# Reading a Helical Interface: A Minibinder Against a TOPRIM Domain

## The target and its site

The target was an OLD protein-like TOPRIM domain-containing protein from Actinomycetota, and the chain used here may be only one domain of it. TOPRIM folds are best known as catalytic domains of topoisomerases, primases and OLD-family nucleases. Every structure and every verdict on binding below was computed from modeled interfaces; none was measured.

Target sequence: MSVRTVVLVEGASDRAAVETLAARRGLDLAAVGAVVVTMGGAGGATRAIRAAVSQGAAVCGLYDVGEEGFVARALLRHGLAVAGTRAELAALGFHACDRDLEDELVRGLGVEGALAVVVQEGEGDRFRTFSGQPEWRGRPAAERLHRFWGTTAGRKERFGRALAAAAPVEPPPIAALLDHVAVGAGERTGGGA

The binder was an 89-residue minibinder, and its first version served as the opening template.

Starting binder sequence: SRRARFMRAIIRKIRAYIAVLRELRRARREAMRRSRRSRRRRRGRRGRPRYYGGGNPRGLLARFDYHMQVMMSRILRLLRRLLAMLASS

Folding the sequences together gives this model.
Amino acid sequence: MSVRTVVLVEGASDRAAVETLAARRGLDLAAVGAVVVTMGGAGGATRAIRAAVSQGAAVCGLYDVGEEGFVARALLRHGLAVAGTRAELAALGFHACDRDLEDELVRGLGVEGALAVVVQEGEGDRFRTFSGQPEWRGRPAAERLHRFWGTTAGRKERFGRALAAAAPVEPPPIAALLDHVAVGAGERTGGGA
Amino acid sequence: SRRARFMRAIIRKIRAYIAVLRELRRARREAMRRSRRSRRRRRGRRGRPRYYGGGNPRGLLARFDYHMQVMMSRILRLLRRLLAMLASS
């Protein structure tokens, strides 16, 4: 079995965004032996790291900042980290999204840019109806967008891809992740991790 | 350019490893200090030692040393790679 890098992400929206931005920078993930794998929800990080390590694959990924303790503990448990600090996690290729990937993408696009993507995807009227609900009517647009993407099956993944395709610059955690993958690919062919 | 982006990525990675190496040195020094204070308290206090051999400070320090060596090895590999790229231009 070929040595490869496993890129762990929380869900399908994260995978879609990472793959889209990799393609945009000209990084062929398959060609460098990198596979994006979703963790599949709560508790999945430990299982996913174990699976990667047991296959001899390098592991890296994205995580929501609120899950940092869980990711750090998993890395400590597998002997991949010793301190478990954010700096150590980042050096190991684990980068935090604050609060999550959607917020990182909206930060780069701005609220107006994110709204344009909603309209471009044909969801303008649906978002307007959602925004008019009493629970949401007075909230900031960024908060309404974040919730809107989470209310319908498949919407998060579609907008993860669409927001990433429209991003004016790579979100910093994704840029750092893709840099890590690219640098690691050269080391994989010339030696161990 | 793509070459320049890749070289900047290497430099950023080197800096990240250096920052972590410094952080681990601080954490190791602190762990050593706590271990010496714990042993001194056990020996110098009245009554029997409360905590002898429990908590394996040698194992913890060895883990710090291992990870620091890994970070240093990664820094050296990336530096060699950067130099090779500069020599080829």
């Amino acid at each position: 079995m070929s040595v490869r890098t496993v890129v762990l992400v929380e869900g399908a929206s994260d995978r879609a965004a990472v793959e889209t931005l990799a393609a945009r920078r000209g990084l062929d993930l398959a060609a460098v032996g990198a596979v994006v794998v979703t963790m599949g929800g709560a508790g999945g990080a430990t299982r996913a790291i174990r699976a990667a390590v047991s296959q001899g694959a390098a592991v890296c990924g994205l995580y929501d900042v609120g899950e940092e303790g869980f990711v750090a503990r998993a890395l400590l448990r597998h002997g991949l980290a010793v301190a478990g600090t954010r700096a150590e996690l980042a050096a190991l290729g684990f980068h935090a999204c604050d609060r999550d990937l959607e917020d990182e993408l909206v930060r780069g696009l701005g609220v107006e840019g994110a709204l344009a993507v909603v309209v471009q995807e044909g969801e303008g009227d649906r978002f307007r109806t959602f925004s008019g609900q009493p629970e949401w009517r007075g909230r900031p647009a960024a908060e309404r967008l974040h919730r809107f993407w989470g209310t319908t099956a498949g919407r998060k993944e579609r907008f993860g891809r669409a927001l990433a395709a429209a991003a004016p610059v790579e979100p910093p955690p994704i840029a750092a992740l893709l840099d890590h993958v690219a640098v690691g690919a050269g080391e994989r062919t010339g030696g161990g991790a | 350019s793509r070459r320049a982006r890749f070289m900047r990525a290497i430099i950023r990675k080197i800096r990240a490893y250096i920052a972590v190496l410094r952080e681990l040195r601080r954490a190791r020094r602190e762990a050593m200090r706590r271990s010496r204070r714990s042993r001194r308290r056990r020996r110098g206090r009245r009554g029997r030692p409360r905590y002898y051999g429990g908590g394996n400070p040698r194992g913890l320090l060895a883990r710090f040393d291992y990870h620091m060596q890994v970070m240093m090895s990664r820094i050296l590999r990336l530096l060699r790679r950067l130099l090779a790229m500069l020599a080829s231009s």

The site on the target combined three surfaces. One was a loop running from G79 to T85, with V82 prominent. The next was a helical stretch with small side chains, A87, A90 and A91, beside E88 and L92. The third was a helix from D179 to E187, offering A182 and V183 between acidic residues.

The binder laid two helices across this site. In helix 1, F6 and I10 met the V183 region, R12 paired with D179, K13 reached H180 and the backbone of A90 and A91, Y17 and V20 covered the alanine surface, and E23 and L24 approached T85 and V82. In helix 2, R63, F64 and H67 met the V82 loop, while R77 and R81 lay near E187 and V183.

## Helix 2 and the two ends of the helix 1 contact

The first variant carried H67L, in the middle of helix 2. In silico, H67L should substantially lower affinity for the target, so the template was kept. H67 had hydrogen-bonded to the backbone of the target's G79 and packed against L80, A81 and V82. The model could not place L67 reliably, so its new contacts cannot be read. A likely reason is that leucine is apolar and cannot replace that hydrogen bond.

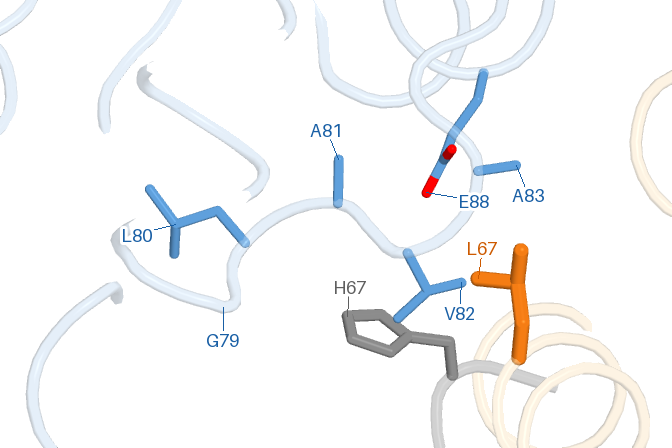
H67L in close-up, with the old side chain gray, the new one orange and target residues, including G79 and V82, in blue. These views use one predicted model apiece and draw its polar contacts as dashes; some don't hold up in repeat predictions, and the text doesn't count them.

The next variant combined R5L and L24I, near opposite ends of the helix 1 contact. Note re R5L and L24I: together they were predicted to weaken affinity for the target greatly, and the template stood. R5 had sat near the target's R25, a like charge, while forming a salt bridge with E170; L24 had packed on V82. Neither new side chain was placed with confidence. Leucine cannot form the salt bridge, but the contacts do not show how the loss divided between the two mutations.

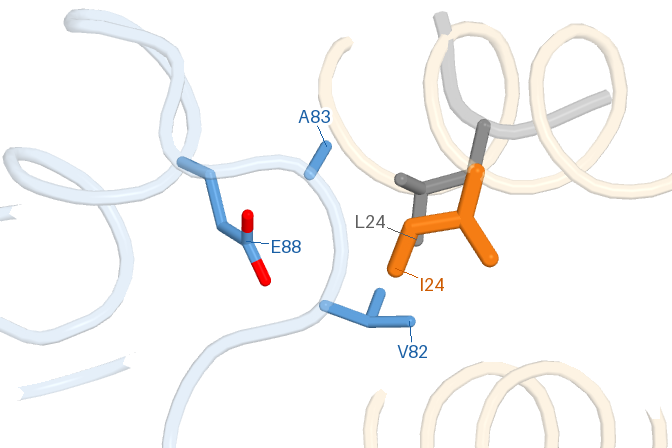
L24I in close-up, near V82, A83 and E88 of the target.

R77Q changed a residue toward the end of helix 2. R77Q probably impaired binding, by a clear but not extreme margin in the prediction, and was not carried forward. R77 had formed a salt bridge with the target's E187. Q77 only just reached that residue, although the neighboring L78 now packed on it. The inferred cause is charge: glutamine is neutral and cannot pair ionically with an acidic side chain.

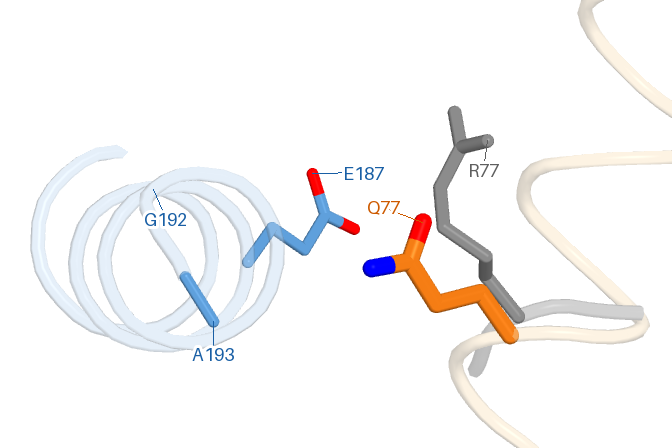
R77Q in close-up, with E187, G192 and A193 of the target.

## Along helix 1, from V183 to the alanine surface

F6A and K13N were made together, two turns apart on helix 1. In the F6A and K13N variant, the predicted interaction with the target was greatly weakened, and the template was retained. F6 had packed on A182 and V183. K13 had hydrogen-bonded to H180 and to the backbone of A90 and A91. Neither replacement had a dependable position in the model. Both are smaller, which plausibly cost contact, but this variant alone cannot apportion the loss.

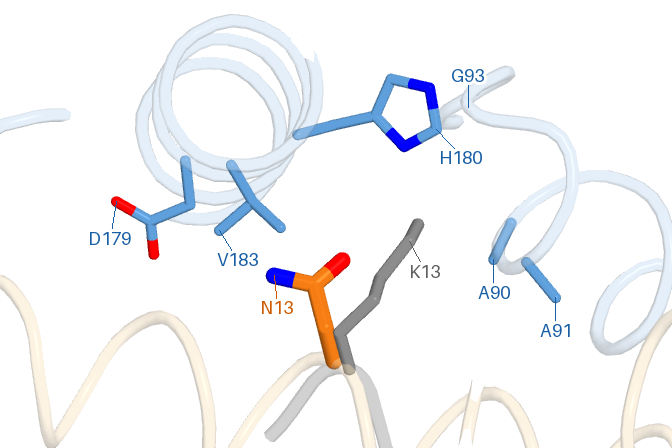
K13N in close-up, among A90, A91, D179 and H180 of the target.

V20W placed a large aromatic group midway along helix 1. The way I see it, V20W was a predicted loss for binding, and a large one, so the template did not change. V20 had packed on the target's A87, E88 and A91, and W20 touched the same three. What disappeared was E23's contact with T85, including its hydrogen bond. Tryptophan's bulk may have disturbed the neighboring fit.

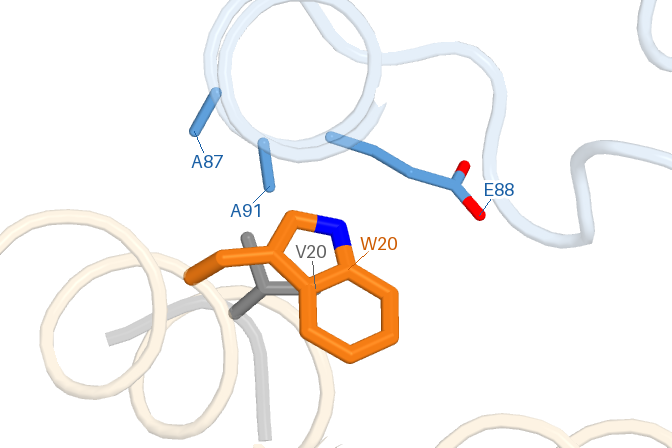
V20W in close-up, against A87, E88 and A91 of the target.

## The V82 loop and its neighbors

H67A returned to the histidine of helix 2 with a much smaller side chain. In silico, H67A should lower affinity for the target, though less severely than H67L, and the template stayed. A67 kept contact with the target's V82 but lost the hydrogen bond to the G79 backbone and the packing on L80 and A81. R63's contact with V82 and R77's salt bridge with E187 also went. As with leucine, the missing polar group is a reasonable explanation.

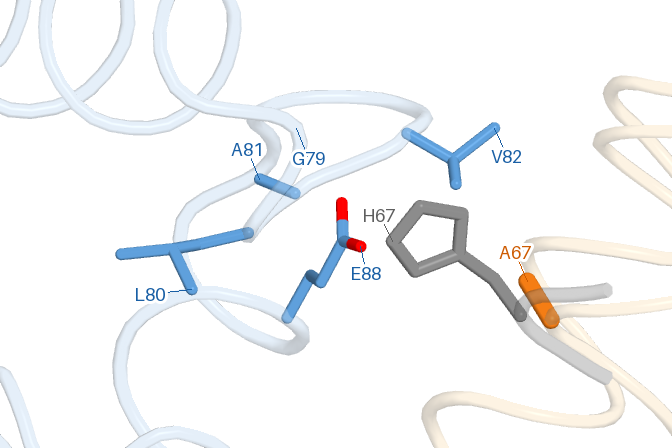
H67A in close-up, beside G79, L80, A81 and V82 of the target.

Y17F removed only a hydroxyl from helix 1. Note re Y17F: it was predicted to leave affinity for the target about as it was, and it was not adopted. Both Y17 and F17 packed on the target's A91, which suggests that the ring mattered more than the hydroxyl. Elsewhere, K13 lost its bond to the A90 backbone and R77 its salt bridge with E187, while L78 gained contact with E187. Those shifts carried no visible net penalty.

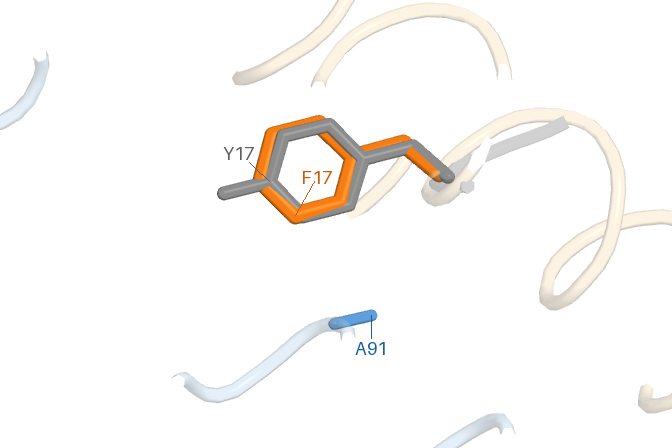
Y17F in close-up, over A91 of the target.

F64T replaced an aromatic residue of helix 2 with a small polar one. F64T probably impaired binding, with a large predicted drop, and the template was unchanged. F64 had packed on the target's V82, whereas T64 hardly reached it. R63 also lost V82, V20 lost A87 and R77 lost its salt bridge, against one gain, A16 on A91. Threonine probably offered too little apolar surface.

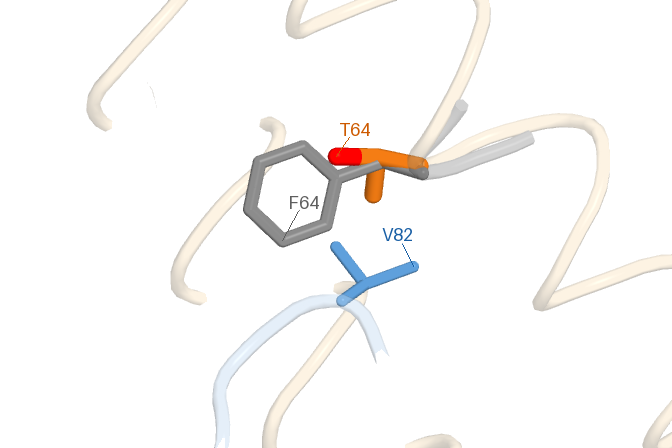
F64T in close-up, facing V82 of the target.

R63M and R77Q were then combined on helix 2. In the R63M and R77Q variant, the interaction with the target was greatly weakened, according to the prediction, and the template held. R63 had packed on the target's V82; M63 found no steady partner. Q77 again made only marginal contact with E187. K13, V20 and H67 each lost a contact as well. Because R77Q alone had fared less badly, R63M appears to have added to the cost, at least in that company.

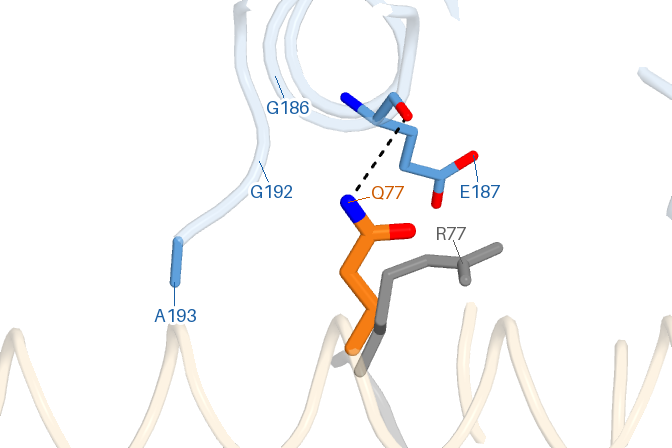
R77Q in close-up, as modeled alongside R63M, with G186, E187, G192 and A193 of the target.

## Around A91

A16H altered a small residue of helix 1 that lay just within reach of the target's A91. The way I see it, A16H was a large predicted loss for binding, and the template remained in place. H16 had no trustworthy position, so its contacts offer no direct explanation. One possibility is that a bulky, polar ring fits poorly beside small apolar alanines.

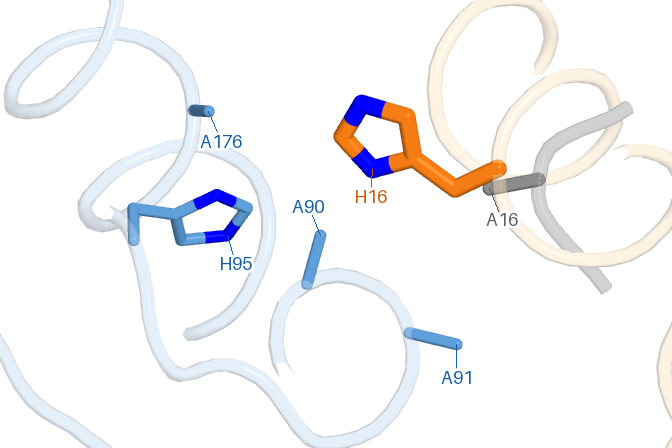
A16H in close-up, near A90, A91, H95 and A176 of the target.

H67A and R74K were paired, one turn of helix 2 and a little more separating them. In silico, H67A with R74K should greatly lower affinity for the target, and the pair was not carried forward. A67 again kept only V82 from H67's former contacts. R74 had come only marginally close to the target's L92, and K74 had no steady contact; L24 also lost V82. The result was worse than for H67A alone, hinting at a cost from R74K, but the slight contact of R74 does not explain its size.

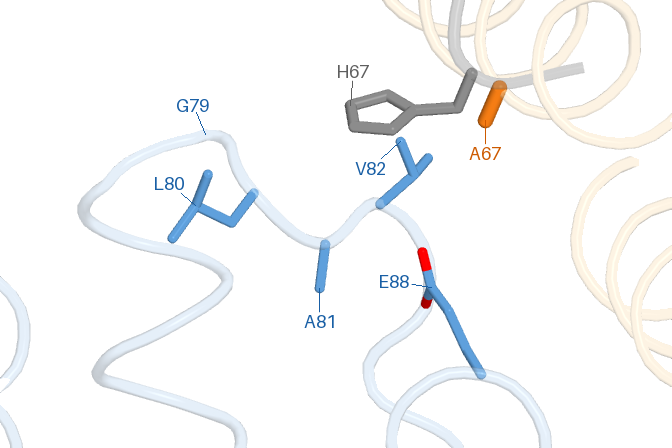
H67A in close-up, as modeled alongside R74K, with G79, L80, A81 and V82 of the target.

Y17W enlarged the ring that Y17F had only trimmed. Note re Y17W: it was predicted to weaken affinity for the target greatly, and the template stayed as it was. W17 still packed on the target's A91 and added L92, while A16 gained A91. Against that, K13 lost the A90 backbone, E23 lost its packing on T85 and R63 lost V82. The larger ring probably gained local contact at the expense of its surroundings.

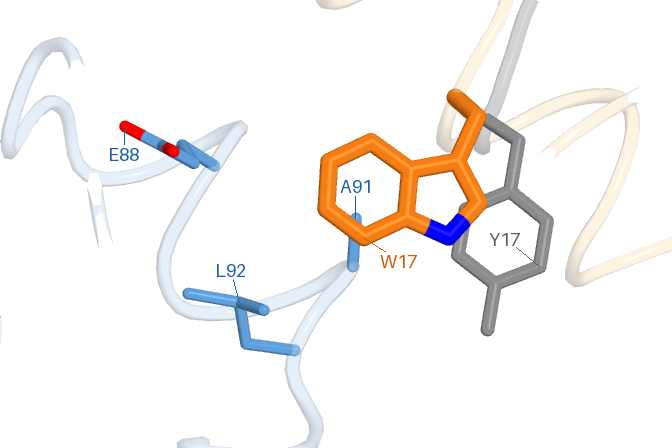
Y17W in close-up, with E88, A91 and L92 of the target.

A16L put an apolar side chain where A16H had put a polar one. A16L probably improved binding, by a clear predicted margin, and this variant became the new template. L16 packed on the target's A90 and A91, which A16 had scarcely touched. R63 gained a hydrogen bond to the A81 backbone and M71 gained packing on A91, while K13 lost its bonds to the A90 and A91 backbone. Added apolar surface against the alanines is the simplest inference.

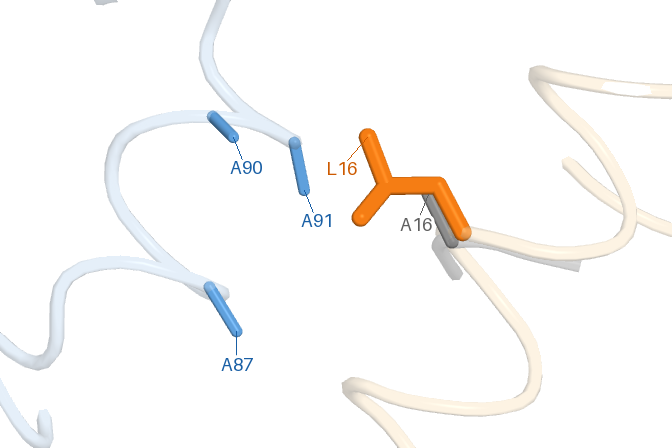
A16L in close-up, against A87, A90 and A91 of the target.

## The distant loop, the V183 end and the facing helices

G44L and Y51V, made on the A16L template, lay away from the interface. In the G44L and Y51V variant, the predicted interaction with the target was preserved, with no meaningful change, and the template stayed. None of the four side chains, old or new, had a steady target contact, which fits the outcome.

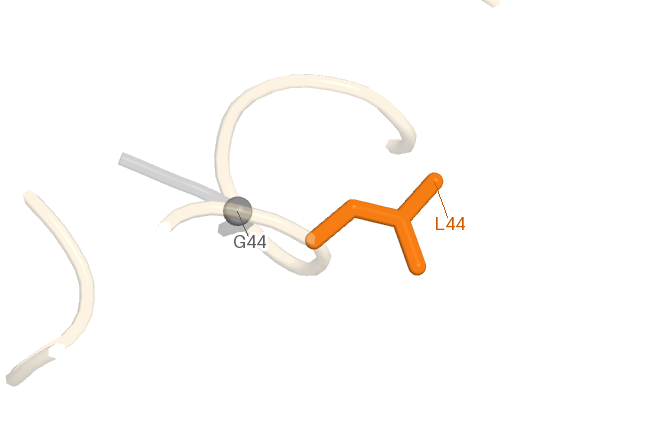
G44L in close-up, with no target residue near enough to be drawn.

F6Y added a hydroxyl to the aromatic ring near the start of helix 1. The way I see it, F6Y was a non-event for predicted binding, and the template was kept. F6 had packed on the target's A182 and V183; Y6 kept only V183, while R5 gained packing on R25. Retaining an aromatic ring probably preserved most of what this position supplied.

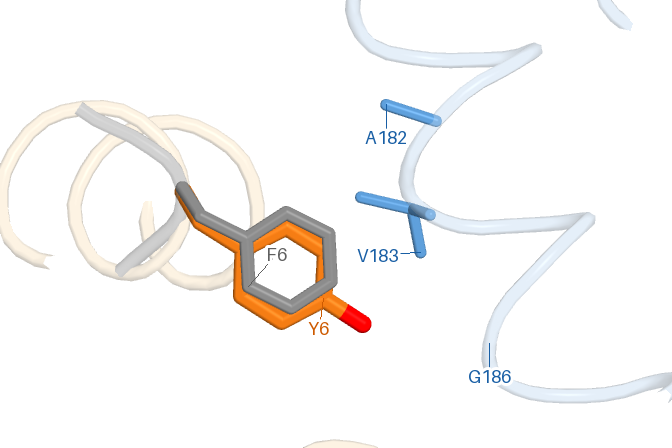
F6Y in close-up, beside A182, V183 and G186 of the target.

V20A and M71F changed facing helices together. In silico, V20A with M71F should raise affinity for the target, by a clear margin, and the pair was carried forward. A20 only grazed A87, E88 and A91 of the target, where V20 had packed. F71 packed on E88, A91 and L92, where M71 had reached only A91. K13 regained the A91 backbone and E23 gained A87, but L16 lost A90 and A91. The broader aromatic surface of F71 may have compensated for the trimmed valine, though the two effects were never separated.

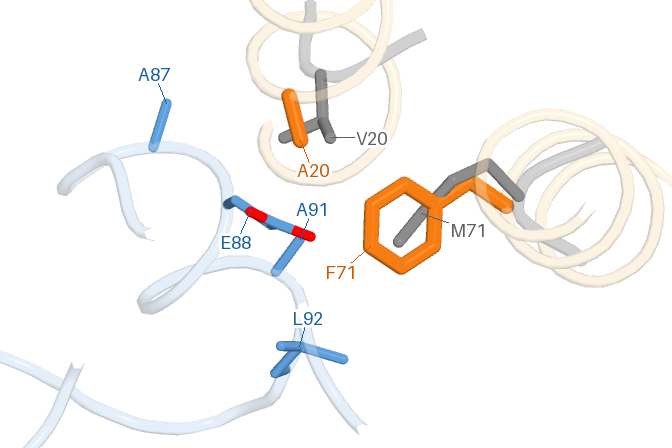
V20A and M71F in close-up, around A87, E88, A91 and L92 of the target.

The best design overall was therefore the starting binder with A16L, V20A and M71F, predicted to bind better than the original.

Final binder sequence: SRRARFMRAIIRKIRLYIAALRELRRARREAMRRSRRSRRRRRGRRGRPRYYGGGNPRGLLARFDYHMQVFMSRILRLLRRLLAMLASS

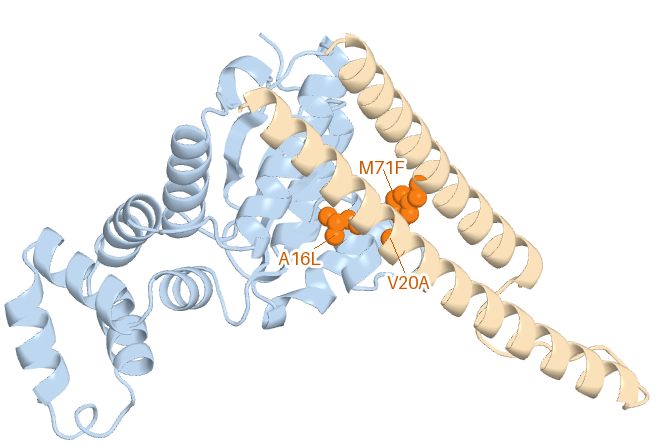
The whole final complex, with the target pale blue, the binder pale orange and the side chains that differ from the start shown as orange spheres.

## What this target wants from a binder

The predictions favored a polar, hydrogen-bonding side chain at position 67, facing the G79 backbone: both leucine and alanine fared worse than histidine. Beside it, F64 supplied apolar contact with V82 that threonine did not, and R63 seemed worth keeping, though methionine was tried there only with R77Q.

Over A91, the predictions favored a ring of moderate size at position 17: tyrosine and phenylalanine were equivalent, tryptophan much worse. Position 16 favored leucine over alanine, with histidine strongly disfavored. Even so, L16 lost its listed contacts in the final model, so its later contribution is uncertain. At position 20, tryptophan was a poor choice, while alanine succeeded only alongside M71F; that pair is best treated as a unit.

Near V183, position 6 tolerated phenylalanine or tyrosine. F6A failed only in company with K13N, so the need for each original residue remains an inference. Close to E187, a positive charge at position 77 was favored over neutral glutamine, yet the modeled salt bridge could vanish without penalty, as Y17F showed. R12, beside the acidic D179, was never tested.

In general, the predictions favored apolar side chains shaped to the alanine surface, polar groups where the loop backbone could be reached, and positive charge near the acidic helix. They counseled against oversized rings at positions 17 and 20, and against judging a mutation by its own contacts alone.